The target is a DUF2383 domain-containing protein from Methylibium sp.; the sequence shown may be just one domain of it. Its site is a largely helical surface of mixed hydrophobic and charged residues, faced by helices 1 and 4 of a 92-residue minibinder.

Target sequence: MKTDEVRATLSELIEGCNSNAQALRSAGQQAKSQELRKLLERRAEECAEAANKLRLELDRTDGHPPTGEGRSDLEILEQCEHSENRTKKNYENALSRELPEPIKEVVRKQHEGVLRNHGQIKALRDRMRSSA

Starting binder: SRLRRLLVRIARLNFDVFRVIIRFFGGGDDREIERDARRIYRAFDRGAPTRRLARLARELLRDARGSDFREFVRVNVRNFRAILRLLRLLER

In silico complex, binder last:
């Protein structure tokens, strides 16, 4: 059926929207005028909101009948870890490519934050595996 | 449907994000890229067939090959293609 393709495509788009939100926030920090900064931050908020709304739609396609496949906390954390891995990979790819210097520096700072978040999620997942 | 309306809104937002970044951080060499993106948005907003939108997206990617924004363009085209794929899957 088309459900798996819909879910995969939604996940891809969610990551793309979050990538745009982070790029816009970072560009806003580099903006010289307050008007440009506010514009970039507003667009970043709209991209983040779009990603959140897409996530709700993804959950609705995943909210299938209770067939004994309800997601445990561990499975949720593993999915979060996979999402963070893809975000981390996107930043690594961006840093390995040629970007205008103001955007490249922003991507570097965001990459460090992504690595920290990824480690925190992985550590929580490992603790839950040990106590289960 | 609610998801279809959201996807259309995200496509428009994707174009606005693209235009803002290129307009304020791009150089003169990137003007073709901005023009190509505007053409895609107009065609999408007017309900152009998927085949025409795909052709326009390939032209955008081609024109961006020598740009410092090549990867940003690639991400935004990938987003747009994902939206088109979702809209097609939702038609039935």
């Amino acid at each position: 059926m088309k459900t798996d393709e819909v879910r995969a495509t939604l996940s891809e788009l969610i990551e793309g929207c979050n990538s745009n939100a982070q790029a816009l926030r970072s560009a806003g920090q580099q903006a010289k005028s307050q008007e440009l900064r506010k514009l970039l931050e507003r667009r970043a908020e709209e991209c983040a909101e779009a990603a959140n709304k897409l996530r709700l739609e993804l959950d609705r396609t995943d909210g299938h009948p209770p067939t004994g496949e309800g997601r445990s906390d561990l499975e949720i954390l593993e999915q979060c870890e996979h999402s963070e891995n893809r975000t981390k990979k996107n930043y690594e790819n961006a840093l390995s490519r040629e970007l205008p210097e103001p955007i490249k520096e922003v991507v570097r700072k965001q990459h460090e934050g992504v690595l920290r978040n990824h480690g925190q999620i992985k550590a929580l997942r490992d603790r839950m595996r040990s106590s289960a | 449907s609610r998801l279809r309306r959201l996807l259309v809104r995200i496509a428009r937002l994707n174009f606005d994000v693209f235009r803002v970044i290129i307009r304020f951080f791009g150089g003169g060499d990137d003007r073709e890229i901005e023009r190509d993106a505007r053409r895609i948005y107009r065609a999408f907003d007017r309900g152009a067939p998927t085949r025409r939108l795909a052709r326009l997206a390939r032209e955008l990617l081609r024109d961006a090959r020598g740009s410092d924004f090549r990867e940003f363009v690639r991400v935004n085209v990938r987003n747009f293609r994902a939206i088109l794929r979702l809209l097609r899957l939702l038609e039935r």

Every structure and outcome here is a prediction, with no experimental measurement behind it. Each mutant carries replacements in the binder and is compared with the parent, the best design so far.

## Mutant 1

Q: Is Val17→Asn + Asn79→Met + Leu89→Ile likely to gain or lose affinity for the target?

A: It is predicted to gain, and becomes the parent. On helix 1, Asn17 keeps valine's contact with target Leu24 and adds a hydrogen bond to target Arg43. On helix 4, the longer, nonpolar Met79 covers target Cys17 as well as Leu13 and Gly16, while Ile89 retains target Glu5 and Val6 but leaves Lys2. The polar bond and the wider packing may both help.

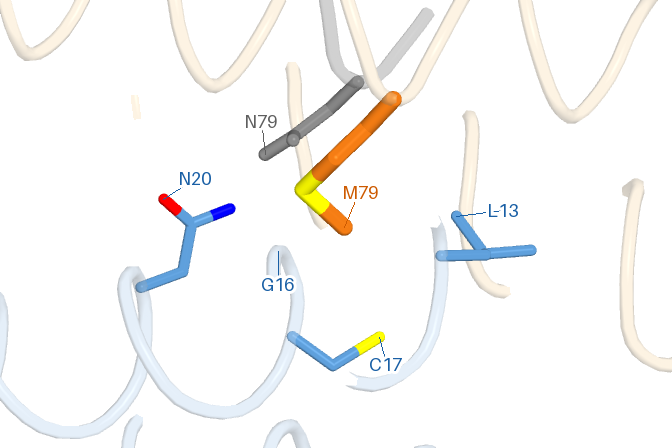
Asn79→Met beside target Leu13, Gly16, Cys17 and Asn20, with the old side chain gray, the new one orange and the target's residues blue. The close-ups each come from a single predicted structure, whose polar contacts are dashed; the text goes by what most predictions agree on, which may be fewer bonds.

## Mutant 2

Q: If Ile10→Met + Arg70→Val + Asn76→Gln went into the binder, would the complex be more or less stable?

A: Much less stable, by prediction. Met10 keeps isoleucine's partners, target Cys17, Ala50 and Leu54, and adds Leu13. Gln76 preserves the hydrogen bond to target Asn20, and position 70 has no lasting contact either way. The contacts do not explain the loss.

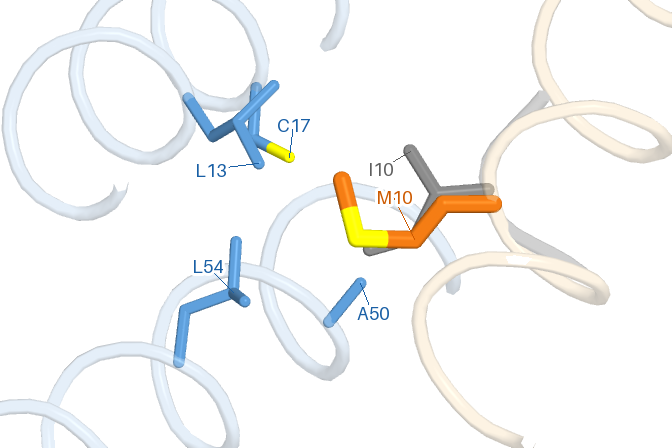
Ile10→Met among target Leu13, Cys17, Ala50 and Leu54.

## Mutant 3

Q: Were the binder to carry Arg19→Ile + Ile83→Ala + Ile89→Leu, how would it fare against the parent?

A: Likely far worse. Ala83 hardly reaches target Leu13, which isoleucine covers, and Leu89 trades target Glu5 and Val6 for Lys2. Position 19 stays off the interface. Thinner hydrophobic packing along helix 4 is a plausible cause.

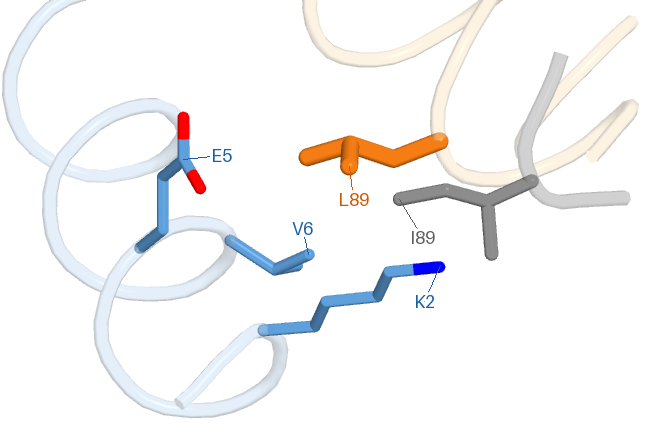
Ile89→Leu near target Lys2, Glu5 and Val6.

## Mutant 4

Q: Assuming Arg2→Leu were built, would it beat the parent at binding?

A: Probably not; it is expected to fall short. Arg2, at the start of helix 1, forms a salt bridge with target Glu57, while leucine finds no regular partner. The bridge seems to outweigh any repulsion from nearby target Arg60.

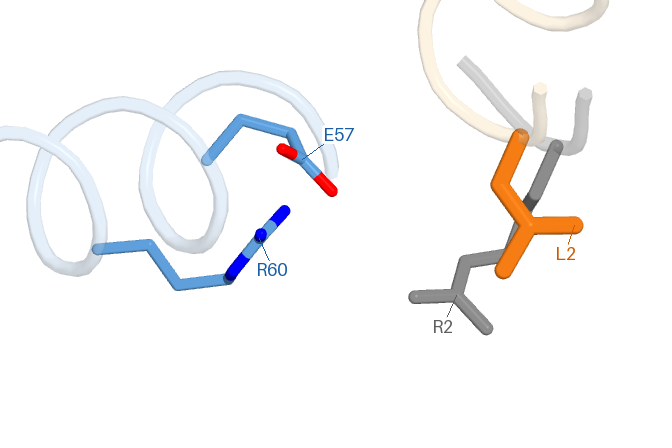
Arg2→Leu near target Glu57 and Arg60.

## Mutant 5

Q: Should Leu13→Met raise or lower affinity?

A: It is predicted to raise it, giving a new parent. In the middle of helix 1, leucine rests on target Glu46, whereas methionine also reaches Cys47. Its flexible, unbranched chain probably fits this surface better, enough to offset a lost hydrogen bond between binder Asn14 and target Asn20.

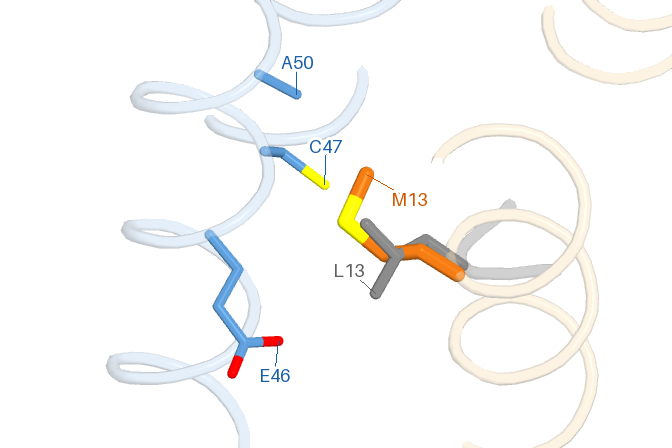
Leu13→Met beside target Glu46, Cys47 and Ala50.

## Mutant 6

Q: With Met13→Trp + Asn17→Asp + Phe24→Ile, would the complex be more or less stable?

A: Much less stable in the model. Trp13 keeps target Glu46 but loses Cys47, perhaps because its rigid ring cannot settle where methionine does. Ile24 still meets target Leu36, though neighboring binder Phe25 leaves target Leu40. Asp17 turns the hydrogen bond with target Arg43 into a salt bridge, which does not rescue the combination.

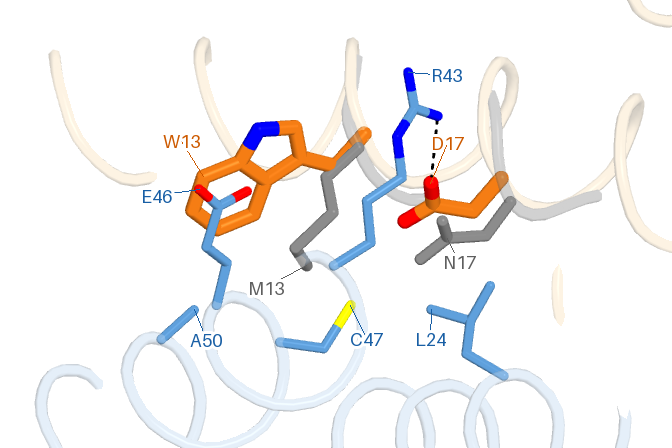
Asn17→Asp and Met13→Trp with target Leu24, Arg43, Glu46, Cys47 and Ala50.

## Mutant 7

Q: How would Asp16→Arg + Glu32→Gln + Val75→His fare against the parent?

A: Likely better, and all three carry forward. Val75 only grazes target Ser19 and Asn20; the larger, polar histidine lies against Gly16 and hydrogen-bonds to Asn20. That may pay for Arg16, which swaps a salt bridge with target Arg43 for a like-charge pairing, and for binder Arg78 losing its bridge to target Glu12. Position 32, on helix 2, stays clear of the target. No single replacement can be credited.

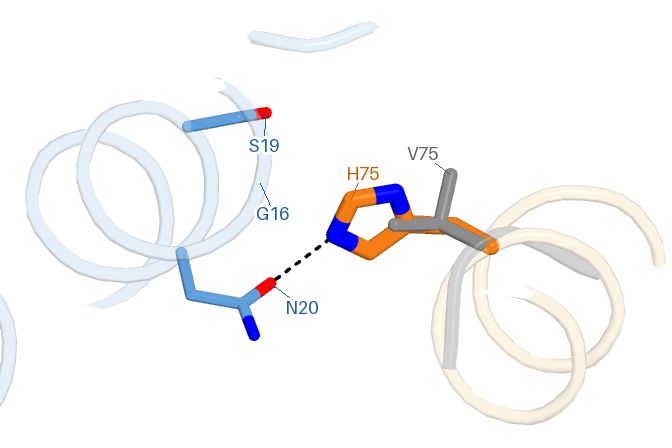
Val75→His beside target Gly16, Ser19 and Asn20.

## Mutant 8

Q: Would Glu71→Ala + Ile83→Ala + Arg92→Ser outdo the parent?

A: Probably not; predicted binding weakens. Ala71 picks up a contact with target Arg97, and Ser92 replaces a like-charge approach to target Lys2 with a hydrogen bond. Both look helpful, which casts suspicion on Ala83, again nearly out of reach of target Leu13.

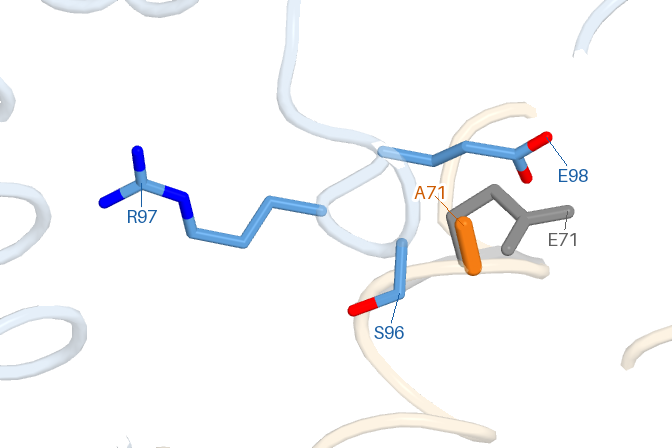
Glu71→Ala near target Ser96, Arg97 and Glu98.

## Mutant 9

Q: Is Arg92→Asp likely to gain or lose affinity?

A: Likely neither, so the parent stays. Reversing the charge on the binder's last residue removes the positive pairing with target Lys2, but aspartate forms no lasting contact. This end is probably too mobile to matter much.

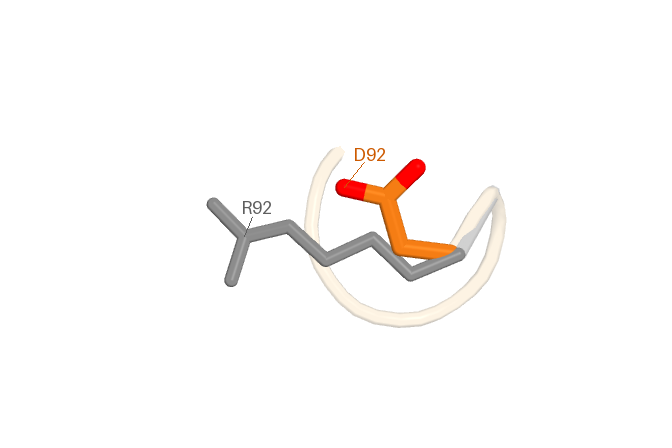
Arg92→Asp, with no target residue close enough to be drawn.

## Mutant 10

Q: If Val20→Thr + Phe24→His + Glu71→Ala went in, would the complex be more or less stable?

A: About equally stable, by prediction, and none is kept. Val20 only brushes target Leu36, Leu39, Leu40 and Arg43, while threonine hydrogen-bonds to Arg43. His24 takes over phenylalanine's contact with target Leu36, and Ala71 gains a backbone hydrogen bond with target Glu98. The new polar bonds may merely balance a less hydrophobic helix 1.

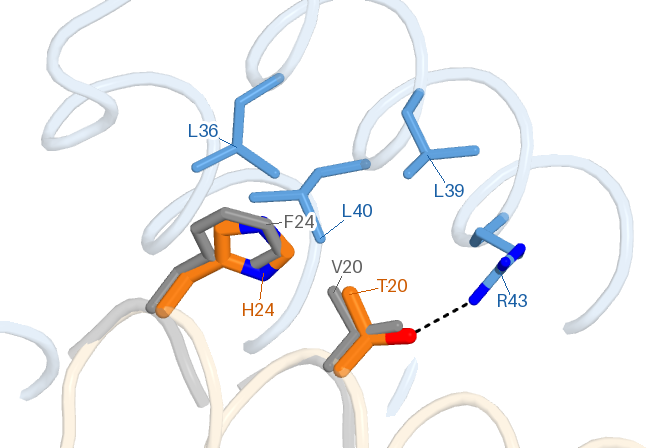
Val20→Thr and Phe24→His with target Leu36, Leu39, Leu40 and Arg43.

## Mutant 11

Q: Were the binder to carry Ile21→Phe + Arg78→His + Arg92→Tyr, how would it compare with the parent?

A: Likely worse. Phe21 extends from target Leu24 to Ala27, His78 turns a faint contact with target Glu12 into a hydrogen bond, and Tyr92 skims target Lys2. However, binder Phe25 loses target Gln30, and binder Asn76 loses its hydrogen bond to target Asn20. The added bulk at position 21 may unseat these contacts.

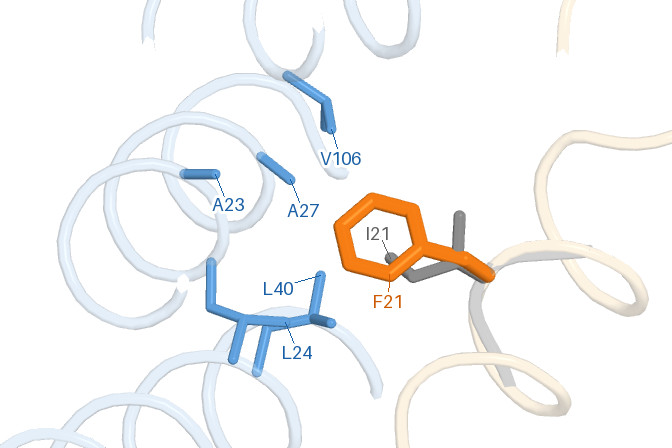
Ile21→Phe among target Ala23, Leu24, Ala27, Leu40 and Val106.

## Mutant 12

Q: Assuming Leu6→Asn + Asn17→Asp + Leu86→Phe were built, would it beat the parent?

A: Probably not; it is predicted to fall far short, and its placement on the target is too uncertain to read new contacts. In the parent, Leu6 lies on target Lys53 and Leu54, Asn17 bonds to target Arg43, and Leu86 nestles against target Val6, Thr9 and Leu10. Making one leucine polar and enlarging the other could spoil the packing of both helices.

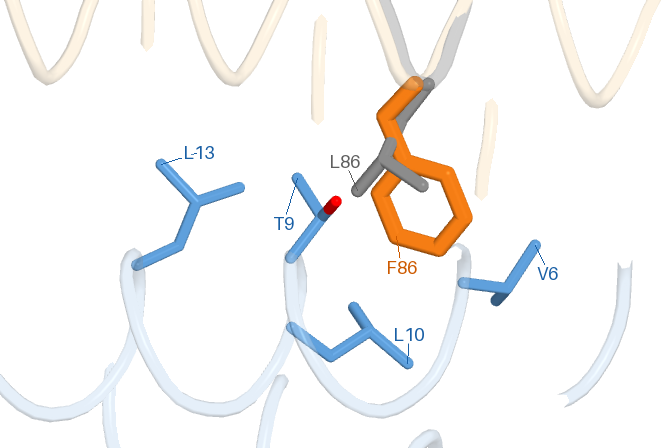
Leu86→Phe, with the mutant laid onto the parent's pose, near target Val6, Thr9, Leu10 and Leu13.

## Mutant 13

Q: Should Leu6→Val + Met13→Leu + Arg16→Ile raise or lower affinity?

A: A large drop is predicted. The shorter Val6 still meets target Lys53 and Leu54, but Leu13 gives up target Cys47, undoing an earlier gain. Ile16 removes the like charge beside target Arg43 yet scarcely touches it, and binder Asn17 loses its hydrogen bond there. Several losses along helix 1 probably add up.

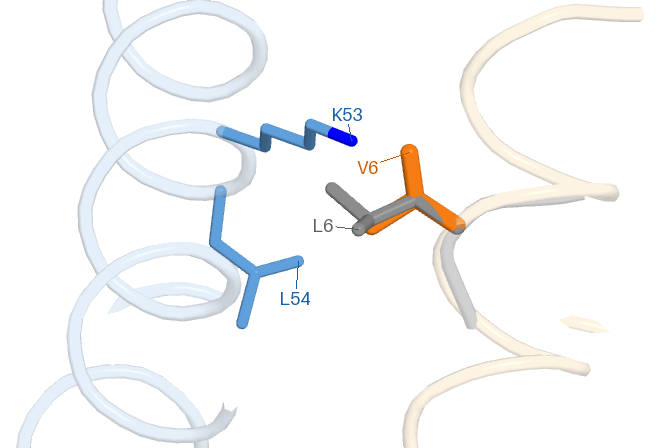
Leu6→Val beside target Lys53 and Leu54.

## Mutant 14

Q: With Ile83→Ala alone, would the complex be more or less stable?

A: Less stable, as computed. Alanine's methyl group cannot replace isoleucine's packing against target Leu13, and likely leaves a gap. This isolates a cost that probably also contributes to mutants 3 and 8.

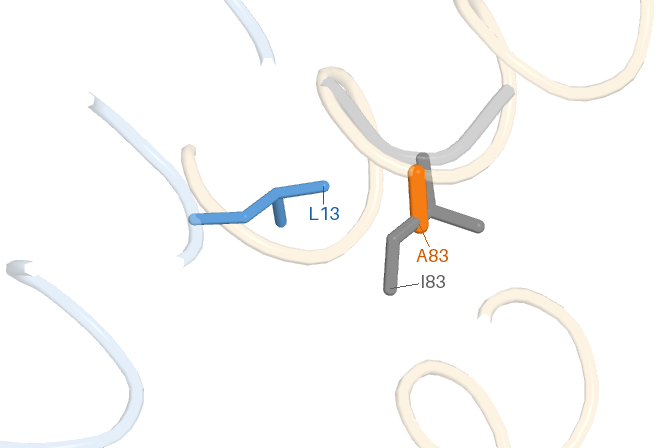
Ile83→Ala opposite target Leu13.

## Mutant 15

Q: How would Leu3→Lys fare against the parent?

A: Likely worse. Both side chains lie against target Glu57, but lysine forms no salt bridge despite the opposite charges. Leucine's nonpolar bulk seems to be what this spot on helix 1 needs.

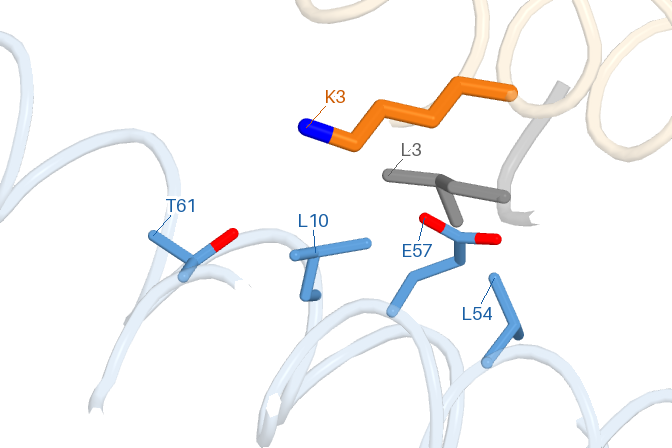
Leu3→Lys near target Leu10, Leu54, Glu57 and Thr61.

## Mutant 16

Q: Would Ala82→Arg beat the parent at binding?

A: Probably not; they are predicted to be about even, and alanine stays. Arg82 keeps the contact with target Leu13, adds Thr9 and forms a salt bridge with Glu12. Binder Arg85 loses its own bridge to that glutamate, so one arginine apparently just substitutes for another.

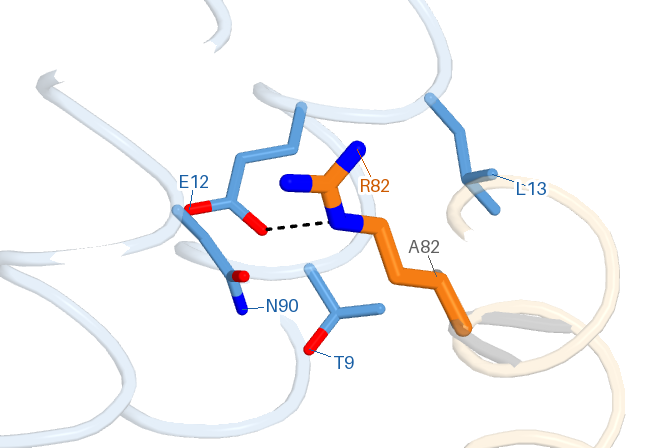
Ala82→Arg with target Thr9, Glu12, Leu13 and Asn90.

## Mutant 17

Q: Is Met13→Gln + Asn17→Ser + Phe69→Met likely to gain or lose affinity?

A: Likely to lose a great deal. Polar Gln13 only skims target Glu46 and Ala50, giving up methionine's packing on Cys47. The short Ser17 keeps target Leu24 but no longer reaches Arg43. Met69, in a loop, gains a contact with target Pro100, apparently too little to offset the losses on helix 1.

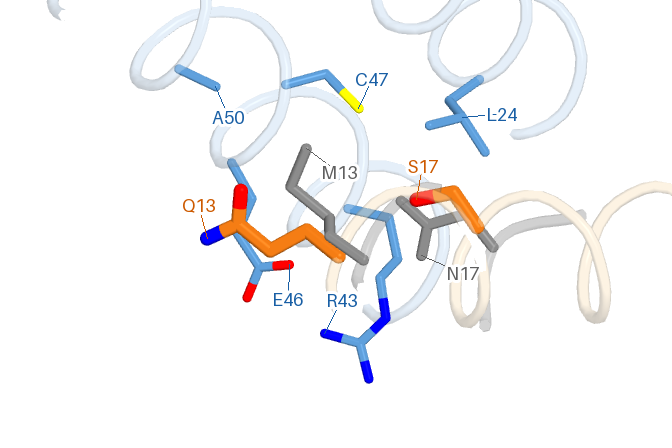
Asn17→Ser and Met13→Gln with target Leu24, Arg43, Glu46, Cys47 and Ala50.

## Mutant 18

Q: If Arg9→Glu + His75→Thr + Leu86→Trp went in, would the complex be more or less stable?

A: Much less stable, by prediction. Glu9 ends the like-charge pairing with target Lys53 but forms no bridge, and Thr75 loses histidine's hydrogen bond to target Asn20. Trp86 trades target Leu10 for Met1, and its bulk may be what lifts binder Ile89 off target Glu5 and Val6. The bond from binder Asn17 to target Arg43 also disappears.

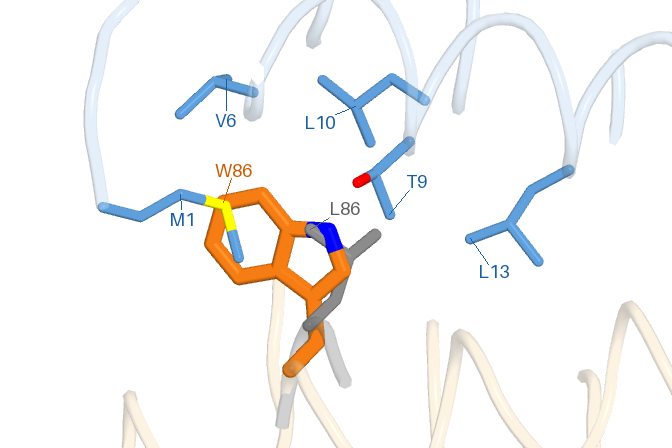
Leu86→Trp near target Met1, Val6, Thr9, Leu10 and Leu13.

## Mutant 19

Q: Were the binder to carry Phe69→Tyr, how would it compare with the parent?

A: Likely on par, so phenylalanine stays. Tyrosine rests on target Pro100, where phenylalanine has no consistent contact, but this peripheral touch seems to add little.

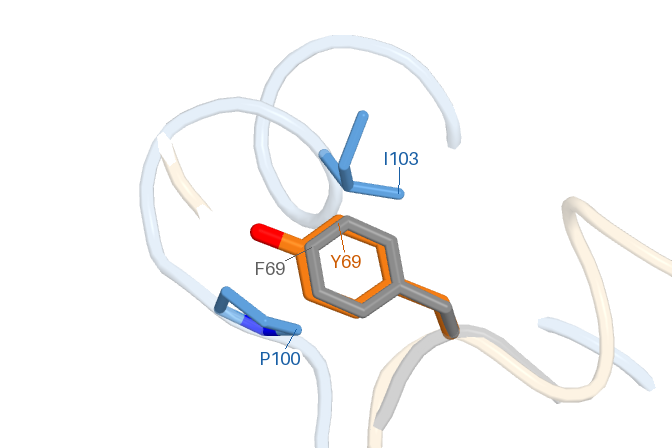
Phe69→Tyr near target Pro100 and Ile103.

## What the target wants

The best design is mutant 7, predicted to bind far better than the starting binder and with a confidently modelled interface. It carries Leu13→Met + Asp16→Arg + Val17→Asn + Glu32→Gln + Val75→His + Asn79→Met + Leu89→Ile.

Final binder: SRLRRLLVRIARMNFRNFRVIIRFFGGGDDRQIERDARRIYRAFDRGAPTRRLARLARELLRDARGSDFREFVRHNVRMFRAILRLLRILER

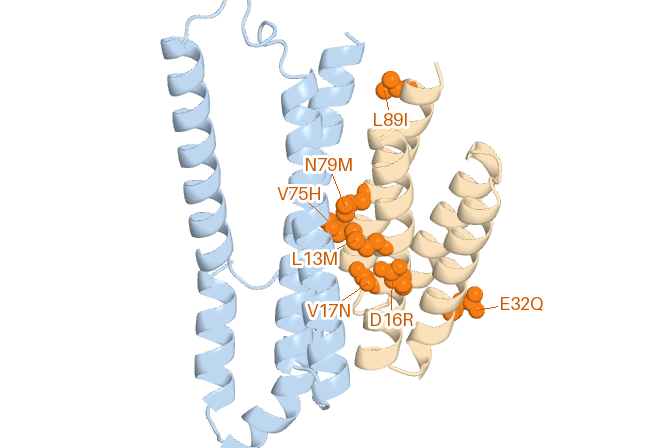
The whole final complex, with the target pale blue, the binder pale orange and side chains that differ from the start as orange spheres.

The predictions favor medium-sized hydrophobic side chains along both contacting helices. Single replacements support binder Leu3 against target Glu57, Met13 against target Glu46 and Cys47, and Ile83 against target Leu13, along with the salt bridge from binder Arg2 to target Glu57.

Combined replacements suggest, less firmly, keeping binder Leu6 and Ile10 on target Leu54, Ile21 on target Leu24, Met79 on target Leu13 and Cys17, and Leu86 and Ile89 on target Val6. They also favor polar side chains long enough to hydrogen-bond: binder Asn17 to target Arg43, and binder His75 and Asn76 to target Asn20.

The predictions argue against shrinking Ile83, putting lysine at position 3 or leucine at position 2, and, more tentatively, placing large rings at binder positions 13, 21 or 86. They show little reward for adding a peripheral contact or a competing salt bridge to target Glu12.